# Designing a minibinder against a cyclic nucleotide-binding protein

The surface covered by this binder is a mostly helical face of a cyclic nucleotide-binding domain-containing protein from *Thiothrix lacustris*, with a hydrophobic strip bordered by charged and polar side chains. The 65-residue starting design lay across it using its second and third helices. All structures and binding effects described here are model predictions, not experimental findings.

Target sequence: MADIGEISDRFYLVIGGAVKLLHVEGEREFEVGQVEPGGLVGEMSFFDRQPRTVRLKARRSGVRLLEINRQMYNRLRIAEPYIATNLLEFVVRSLDYLVRHLSDENAKLHKQVTGLGYR

Starting design: MSILERIRAAARSIESPQDLSDWLIYLIRQLIKIARSGGSEEAAREAREVQEEAKRILEEVRRRQ

Computed backbone of the complex, before any changes:
């Protein structure tokens, strides 16, 4: 799906299945979390224009995604501004869940993670 | 100026859906910066404060419309 170091011009809503989040160390991959239906993938790189820090892979059972690329997003802001604000509010709520999950895991494990849950 | 003060100040000029979307993008970027700093207890507290203040601001903006 997407790899470390890429700056994304799109992000995805998971509508079925799941996406695994992988930390890569040399040739090894370590699953650090997953995104289930209702969650977003790729939004951090899309909105802050920084490279990805984790690899994304669909789970073996498959995944259904809704893709939002930058052109579609920009047109949405102009043509359907109320829909665009609802989407952005949804992104804010998705980040709220992510930050709270990272905080809980850090309290238990006393570890620092980038963007998403780690163990 | 603190992040909360900046968020409040930027919200005072929201008059259109375009203004609201710009403010939301700014907010998203602040939350991403916090998330990328790691999951320290301080980062989680800061993110919670930002999100709670953002909810209050959104409710206020919606009442103005």
């Amino acid at each position: 799906m997407a790899d470390i170091g890429e700056i994304s011009d799109r992000f995805y809503l998971v509508i079925g299945g799941a996406v695994k989040l992988l930390h890569v160390e040399g040739e090894r991959e370590f699953e650090v979390g997953q995104v289930e239906p209702g969650g977003l993938v790729g939004e951090m790189s899309f909105f802050d224009r920084q490279p990805r820090t984790v690899r994304l892979k669909a789970r073996r059972s498959g995944v259904r995604l809704l893709e939002i690329n930058r052109q579609m997003y920009n047109r949405l802001r102009i043509a359907e501004p109320y829909i665009a604000t609802n989407l952005l509010e949804f992104v804010v709520r998705s980040l709220d869940y992510l930050v709270r999950h990272l905080s809980d895991e850090n309290a238990k494990l006393h570890k620092q993670v980038t963007g998403l849950g780690y163990r | 100026m603190s992040i909360l003060e900046r968020i409040r100040a930027a919200a005072r000029s929201i008059e259109s859906p375009q203004d609201l979307s710009d403010w939301l993008i700014y907010l998203i970027r602040q939350l991403i910066k916090i998330a990328r700093s790691g999951g320290s207890e301080e980062a989680a507290r800061e993110a919670r404060e930002v999100q709670e203040e953002a909810k209050r601001i959104l409710e206020e903006v919606r009442r103005r419309q």

Each candidate was made from, and compared with, the best design so far, called the template. Substitutions always refer to the binder.

## 1. Ile25→Arg + Ala44→Asn

This candidate was predicted to bind more weakly than the starting design, and it could not be placed reliably on the target. Ile25, in helix 2, had rested against the target's Tyr73, Arg77 and Leu88, while Ala44, in helix 3, grazed Val99 and Ser103. Arginine probably suited that greasy, positively charged site poorly, although Asn44 may have contributed.

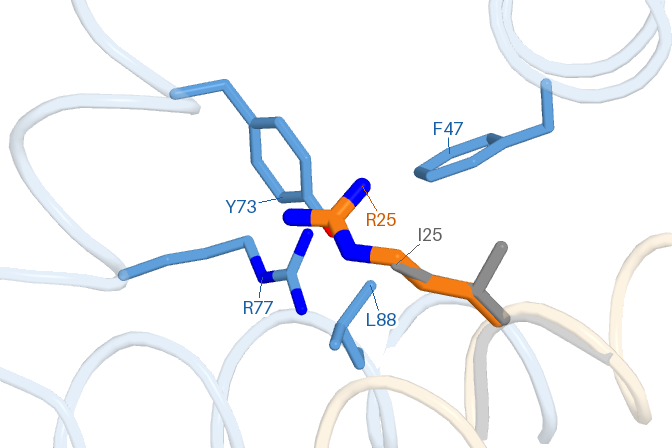
Ile25→Arg, laid onto the earlier pose, with the old side chain gray, the new one orange and target Phe47, Tyr73, Arg77 and Leu88 blue. These views use one predicted model apiece and draw its polar contacts as dashes; a bond that most other predictions lack is treated as absent in the text.

## 2. Gln18→Met + Gln51→Arg

Predicted binding was essentially unchanged, so the template stayed. In helix 2, Met18 lay against the target's Arg77 and Ile78, where glutamine had only brushed Arg77. In helix 3, Arg51 added a salt bridge to the existing contact with Asp96 but approached the target's Arg100, so repulsion may have offset attraction.

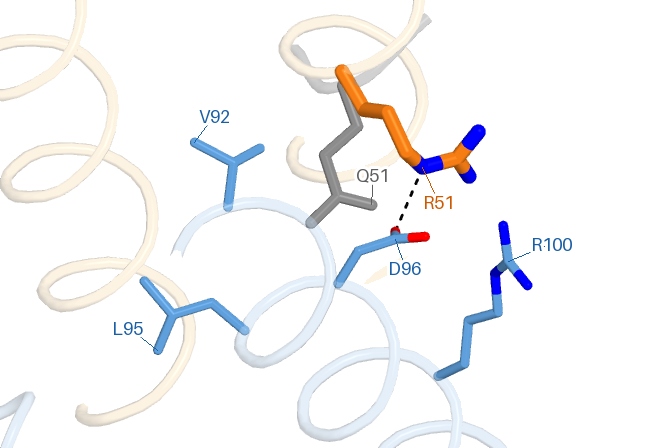
Gln51→Arg with target Val92, Leu95, Asp96 and Arg100.

## 3. Gln18→Asn + Ser40→Thr

The pair was predicted to bind more tightly and became the template. The shorter Asn18 hydrogen-bonded to the target's Arg77, while binder Ser21 lost its bond to that residue. Thr40, in a loop, remained peripheral, skimming Ser103 and Asn106. The new bond is a plausible explanation, but neither substitution was tested alone.

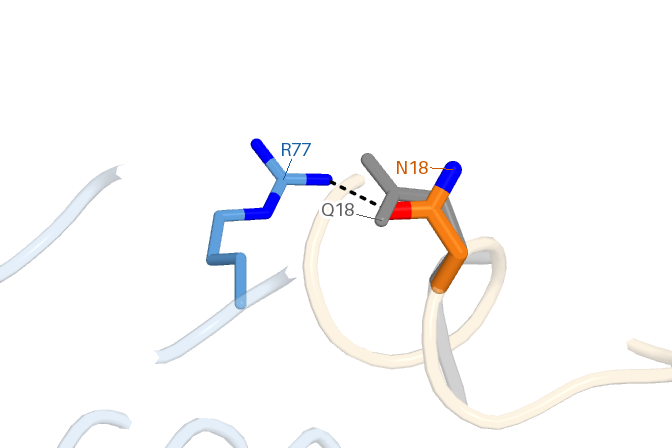
Gln18→Asn beside target Arg77.

## 4. Leu27→Ala + Arg36→Met

Much weaker binding was predicted, with no dependable pose, and the pair was dropped. Both positions lie in helix 2: Leu27 had touched the target's Val92, and Arg36 had lain against Met44 while pairing with Asp48. Alanine removed hydrophobic bulk and methionine could not form the salt bridge, so either could have been costly.

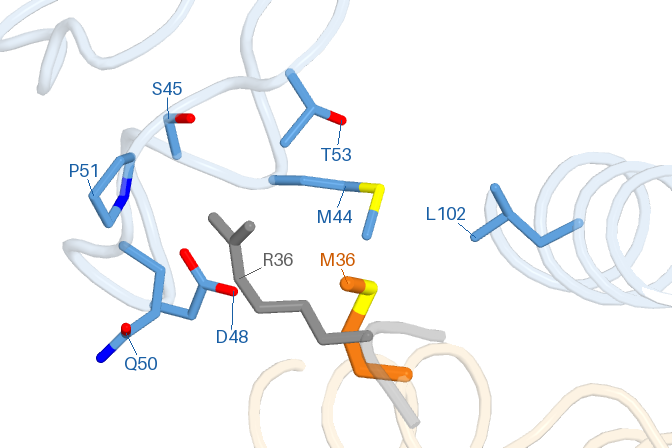
Arg36→Met with target residues including Met44, Asp48 and Pro51.

## 5. Arg29→Ser + Arg62→His

This candidate was predicted to bind more weakly and was set aside. Arg29, in helix 2, had hydrogen-bonded to the backbone of the target's Phe47, whereas serine made no lasting contact. In helix 3, His62 replaced a salt bridge to Glu89 with a hydrogen bond. Shorter, largely neutral side chains apparently served these polar partners less well.

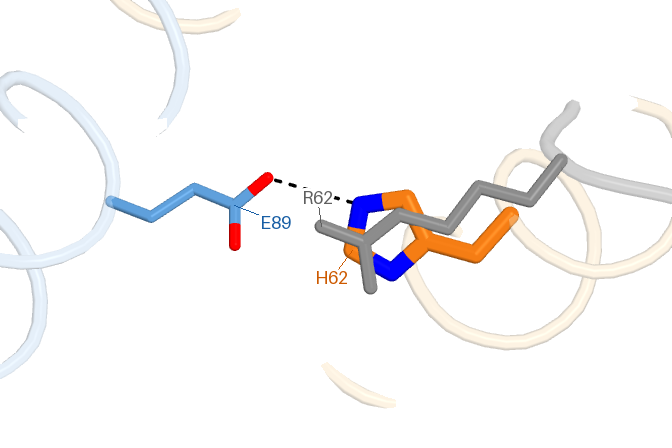
Arg62→His beside target Glu89.

## 6. Lys55→Met

This single substitution was predicted to tighten binding and was carried forward. Lys55, in helix 3, had made no persistent contact, but methionine settled against the target's Val92 and Arg93. A flexible, uncharged side chain can probably cover both valine and the hydrocarbon stem of arginine without repelling the latter's positive tip.

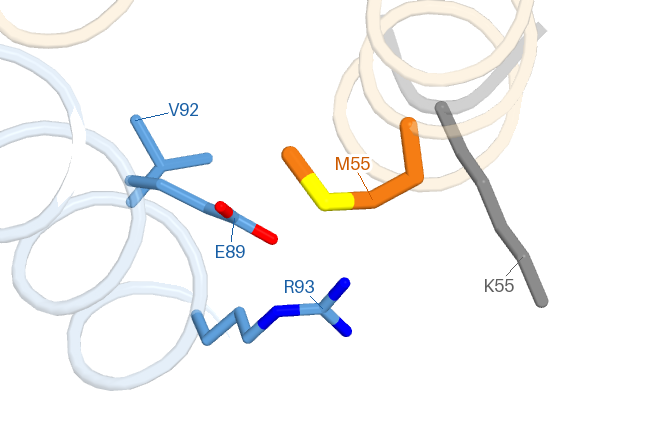
Lys55→Met with target Glu89, Val92 and Arg93.

## 7. Pro17→Ile + Gly39→Leu

Predicted binding hardly moved, and the template was retained. Ile17, in helix 2, kept proline's contacts with the target's Pro81 and Tyr82 and added Thr85. Leu39, in the loop, met Leu102 and Asn106 and made a backbone hydrogen bond to Asn106. Binder Asn18, however, lost its bonds to Arg77, perhaps cancelling the gains.

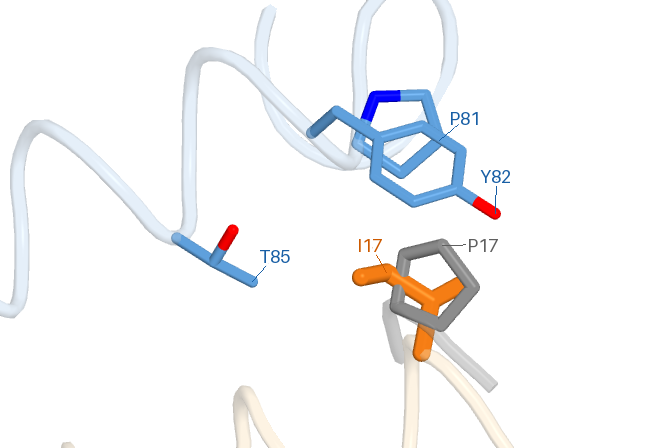
Pro17→Ile with target Pro81, Tyr82 and Thr85.

## 8. Ser21→Gln

The prediction was about level with the template, which stayed. Serine, in helix 2, had made only glancing contacts. Glutamine reached the target's Leu88 and hydrogen-bonded to Arg77 and the Pro81 backbone. Meanwhile, binder Pro17 lost contact with Pro81 and Tyr82, and Asn18 lost its backbone bond to Arg77, suggesting that contacts were merely redistributed.

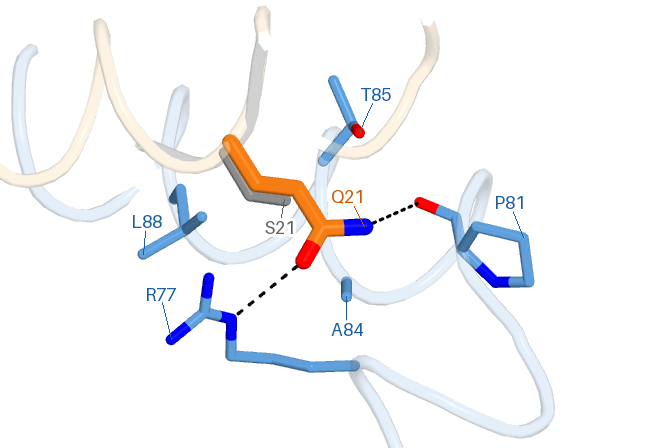
Ser21→Gln with target Arg77, Pro81, Ala84, Thr85 and Leu88.

## 9. Leu58→Asn + Arg62→Asn

This candidate was predicted to bind far more weakly, lacked a trustworthy pose and was discarded. In helix 3, Leu58 had leaned on the target's Glu89, while Arg62 formed a salt bridge with it and hydrogen-bonded to Asn86. Asparagine offers neither leucine's nonpolar surface nor arginine's charge, and it is also a poor helix former.

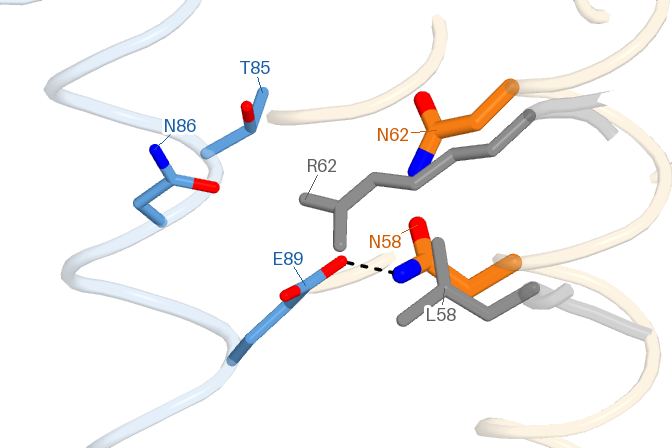
Leu58→Asn + Arg62→Asn with target Thr85, Asn86 and Glu89.

## 10. Asn18→Tyr + Gln51→Lys

Tighter binding was predicted, making this the new template. Tyr18 gave up asparagine's bonds to the target's Arg77, but covered Ile78 and Pro81 and hydrogen-bonded to the Ile78 backbone. Binder Ser21 regained its bond to Arg77. Lys51 formed a salt bridge with Asp96, despite lying near Arg93. Both ring packing and charge pairing may have helped.

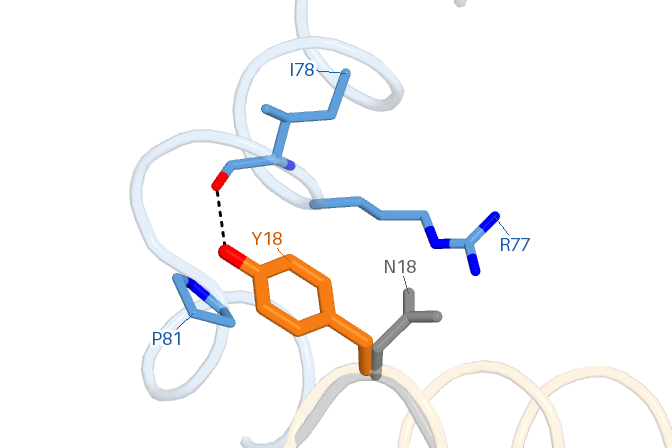
Asn18→Tyr with target Arg77, Ile78 and Pro81.

## 11. Ile25→Val + Glu41→Leu

No appreciable change in binding was predicted, and neither substitution was kept. Val25 retained the target's Leu88 but lost Arg77, which binder Ser21 now leaned against. Leu41, in helix 3, lost glutamate's faint contact with Ser103. Position 25 therefore seemed to tolerate a smaller hydrophobic residue.

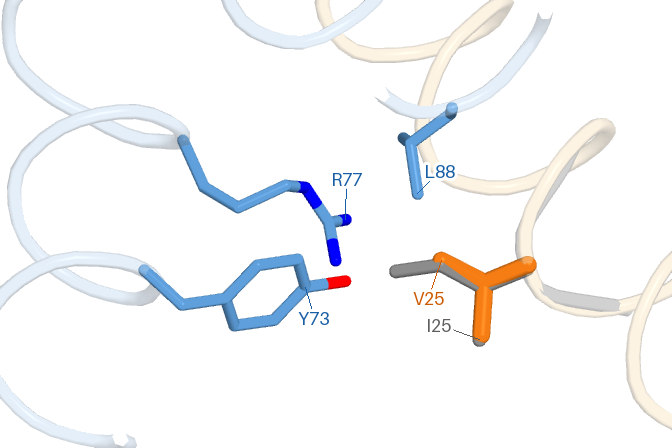
Ile25→Val with target Tyr73, Arg77 and Leu88.

## 12. Tyr18→Asp + Arg29→Lys

This candidate was predicted to bind about as well as the template, which remained. Asp18 exchanged tyrosine's contacts for a salt bridge and a backbone hydrogen bond to the target's Arg77. Lys29 lost the bond to Phe47 but also arginine's proximity to the like-charged Arg49. Gains and losses may have balanced, so the Phe47 bond did not appear indispensable.

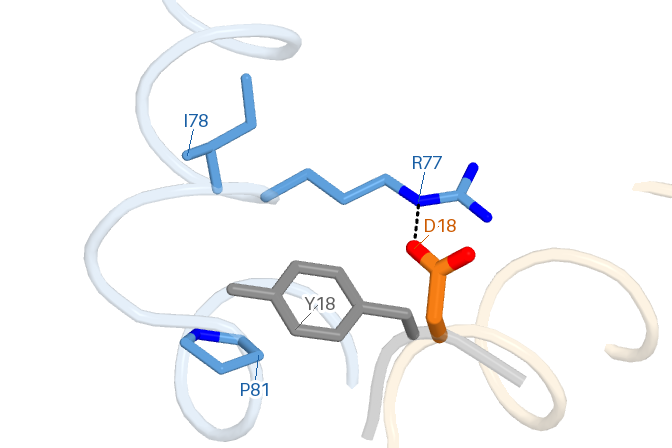
Tyr18→Asp with target Arg77, Ile78 and Pro81.

## 13. Ser21→Asp + Arg48→Tyr

These substitutions were predicted to bind more tightly together, and both entered the template. Asp21 abandoned serine's bond to the target's Arg77, nestled against Ala84, Thr85 and Leu88, and hydrogen-bonded to Thr85's side chain and backbone. In helix 3, Tyr48 removed a positive charge near Arg100 and bonded to Asp96 through its own backbone. Either the new bonds or reduced repulsion could explain the gain, which came despite binder Leu27 leaving Val92.

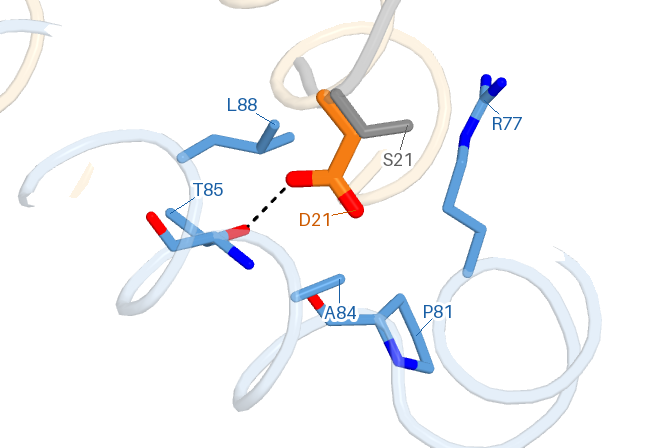
Ser21→Asp with target Arg77, Pro81, Ala84, Thr85 and Leu88.

## 14. Tyr18→Gln + Lys51→Leu

Predicted binding fell sharply, no reliable pose emerged, and the template stood. Glutamine removed the ring that had covered the target's Ile78 and Pro81. Leucine could not reproduce lysine's salt bridge and would have put a purely nonpolar side chain beside Asp96, a likely additional penalty.

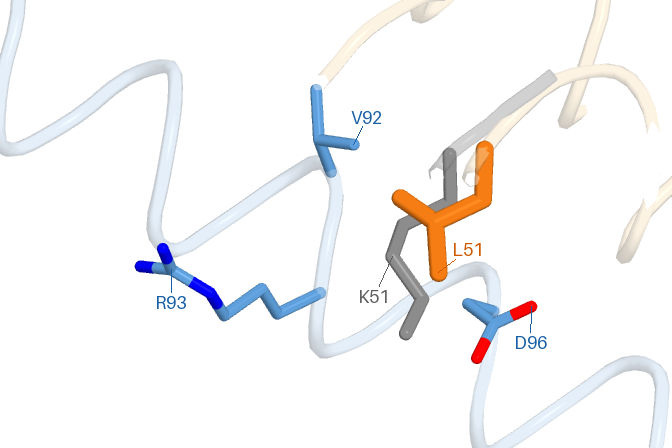
Lys51→Leu with target Val92, Arg93 and Asp96.

## 15. Arg29→Pro + Lys51→Gln

Far weaker binding was predicted for this pair, which had no well-defined placement and was rejected. Gln51 surrendered the charge pairing with the target's Asp96, but earlier templates had accommodated glutamine there. Proline was the likelier cause, since it removed the side chain bonded to Phe47 and would tend to kink helix 2.

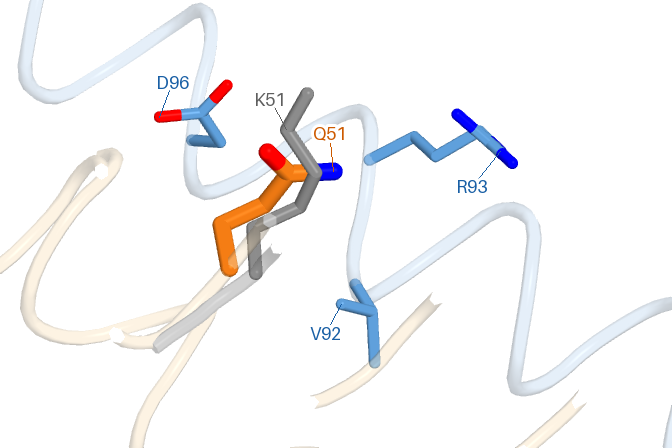
Lys51→Gln, laid onto the earlier pose, with target Val92, Arg93 and Asp96.

## 16. Tyr18→Gln + Met55→Leu

The candidate was predicted to bind more weakly and was not adopted. Gln18 bonded to the backbone of the target's Arg77 but left Ile78 and Pro81. Branched Leu55 kept only Arg93, where methionine had also touched Glu89 and Val92. Binder Asp21 lost its backbone-directed bond to Thr85 as well, and these losses probably outweighed small packing gains elsewhere.

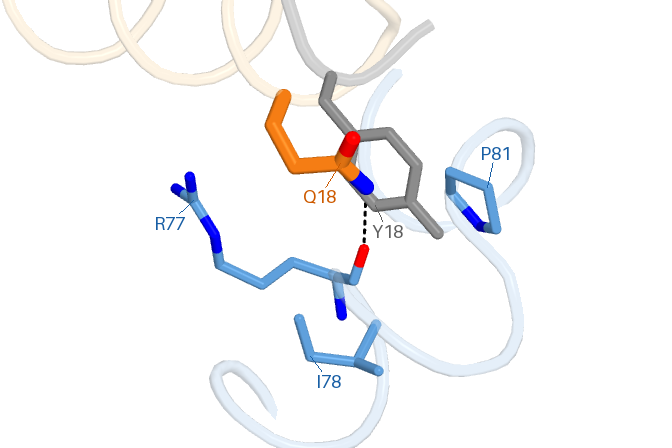
Tyr18→Gln with target Arg77, Ile78 and Pro81.

## What the target asks of a binder

The best design was candidate 13, carrying Gln18→Tyr + Ser21→Asp + Ser40→Thr + Arg48→Tyr + Gln51→Lys + Lys55→Met. It had a confidently modelled interface and was predicted to bind far more tightly than the starting design.

Final design: MSILERIRAAARSIESPYDLDDWLIYLIRQLIKIARSGGTEEAAREAYEVKEEAMRILEEVRRRQ

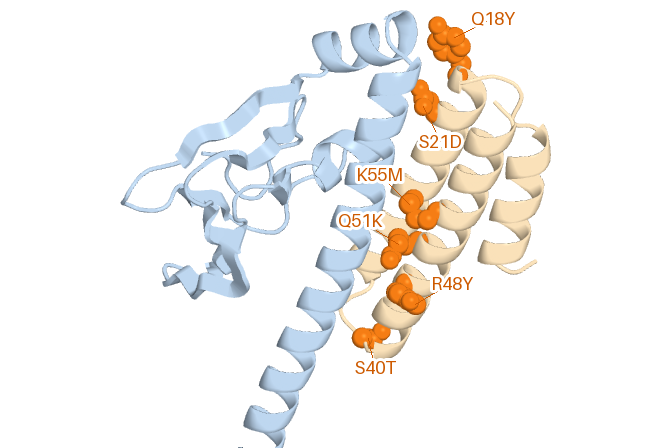
The whole final complex, with the target pale blue, the binder pale orange and side chains that differ from the start as orange spheres.

The predictions favor a hydrophobic center, with binder Leu24, Ile25, Ile28, Leu31 and Ile32 covering the target's Phe47, Leu88, Val91, Val92 and Leu95. Of these, only position 25 was varied. Methionine at binder position 55, the one gain traced to a single substitution, extended this cover over Val92 and Arg93.

Around that center, the predictions favor complementary partners: binder Arg36, Lys51 and Arg62 for the target's Asp48, Asp96 and Glu89, and binder Asp22 for Arg77. They also favor tyrosine at binder position 18 over Ile78 and Pro81 (or possibly aspartate facing Arg77), aspartate at 21 beside Thr85, and an uncharged residue at 48 near Arg100.

Although the evidence comes from paired substitutions, the predictions argue against positive charge at 25, proline within helix 2, shrinking Leu27 or Leu58, and removing the positive charges that face the target's acidic residues.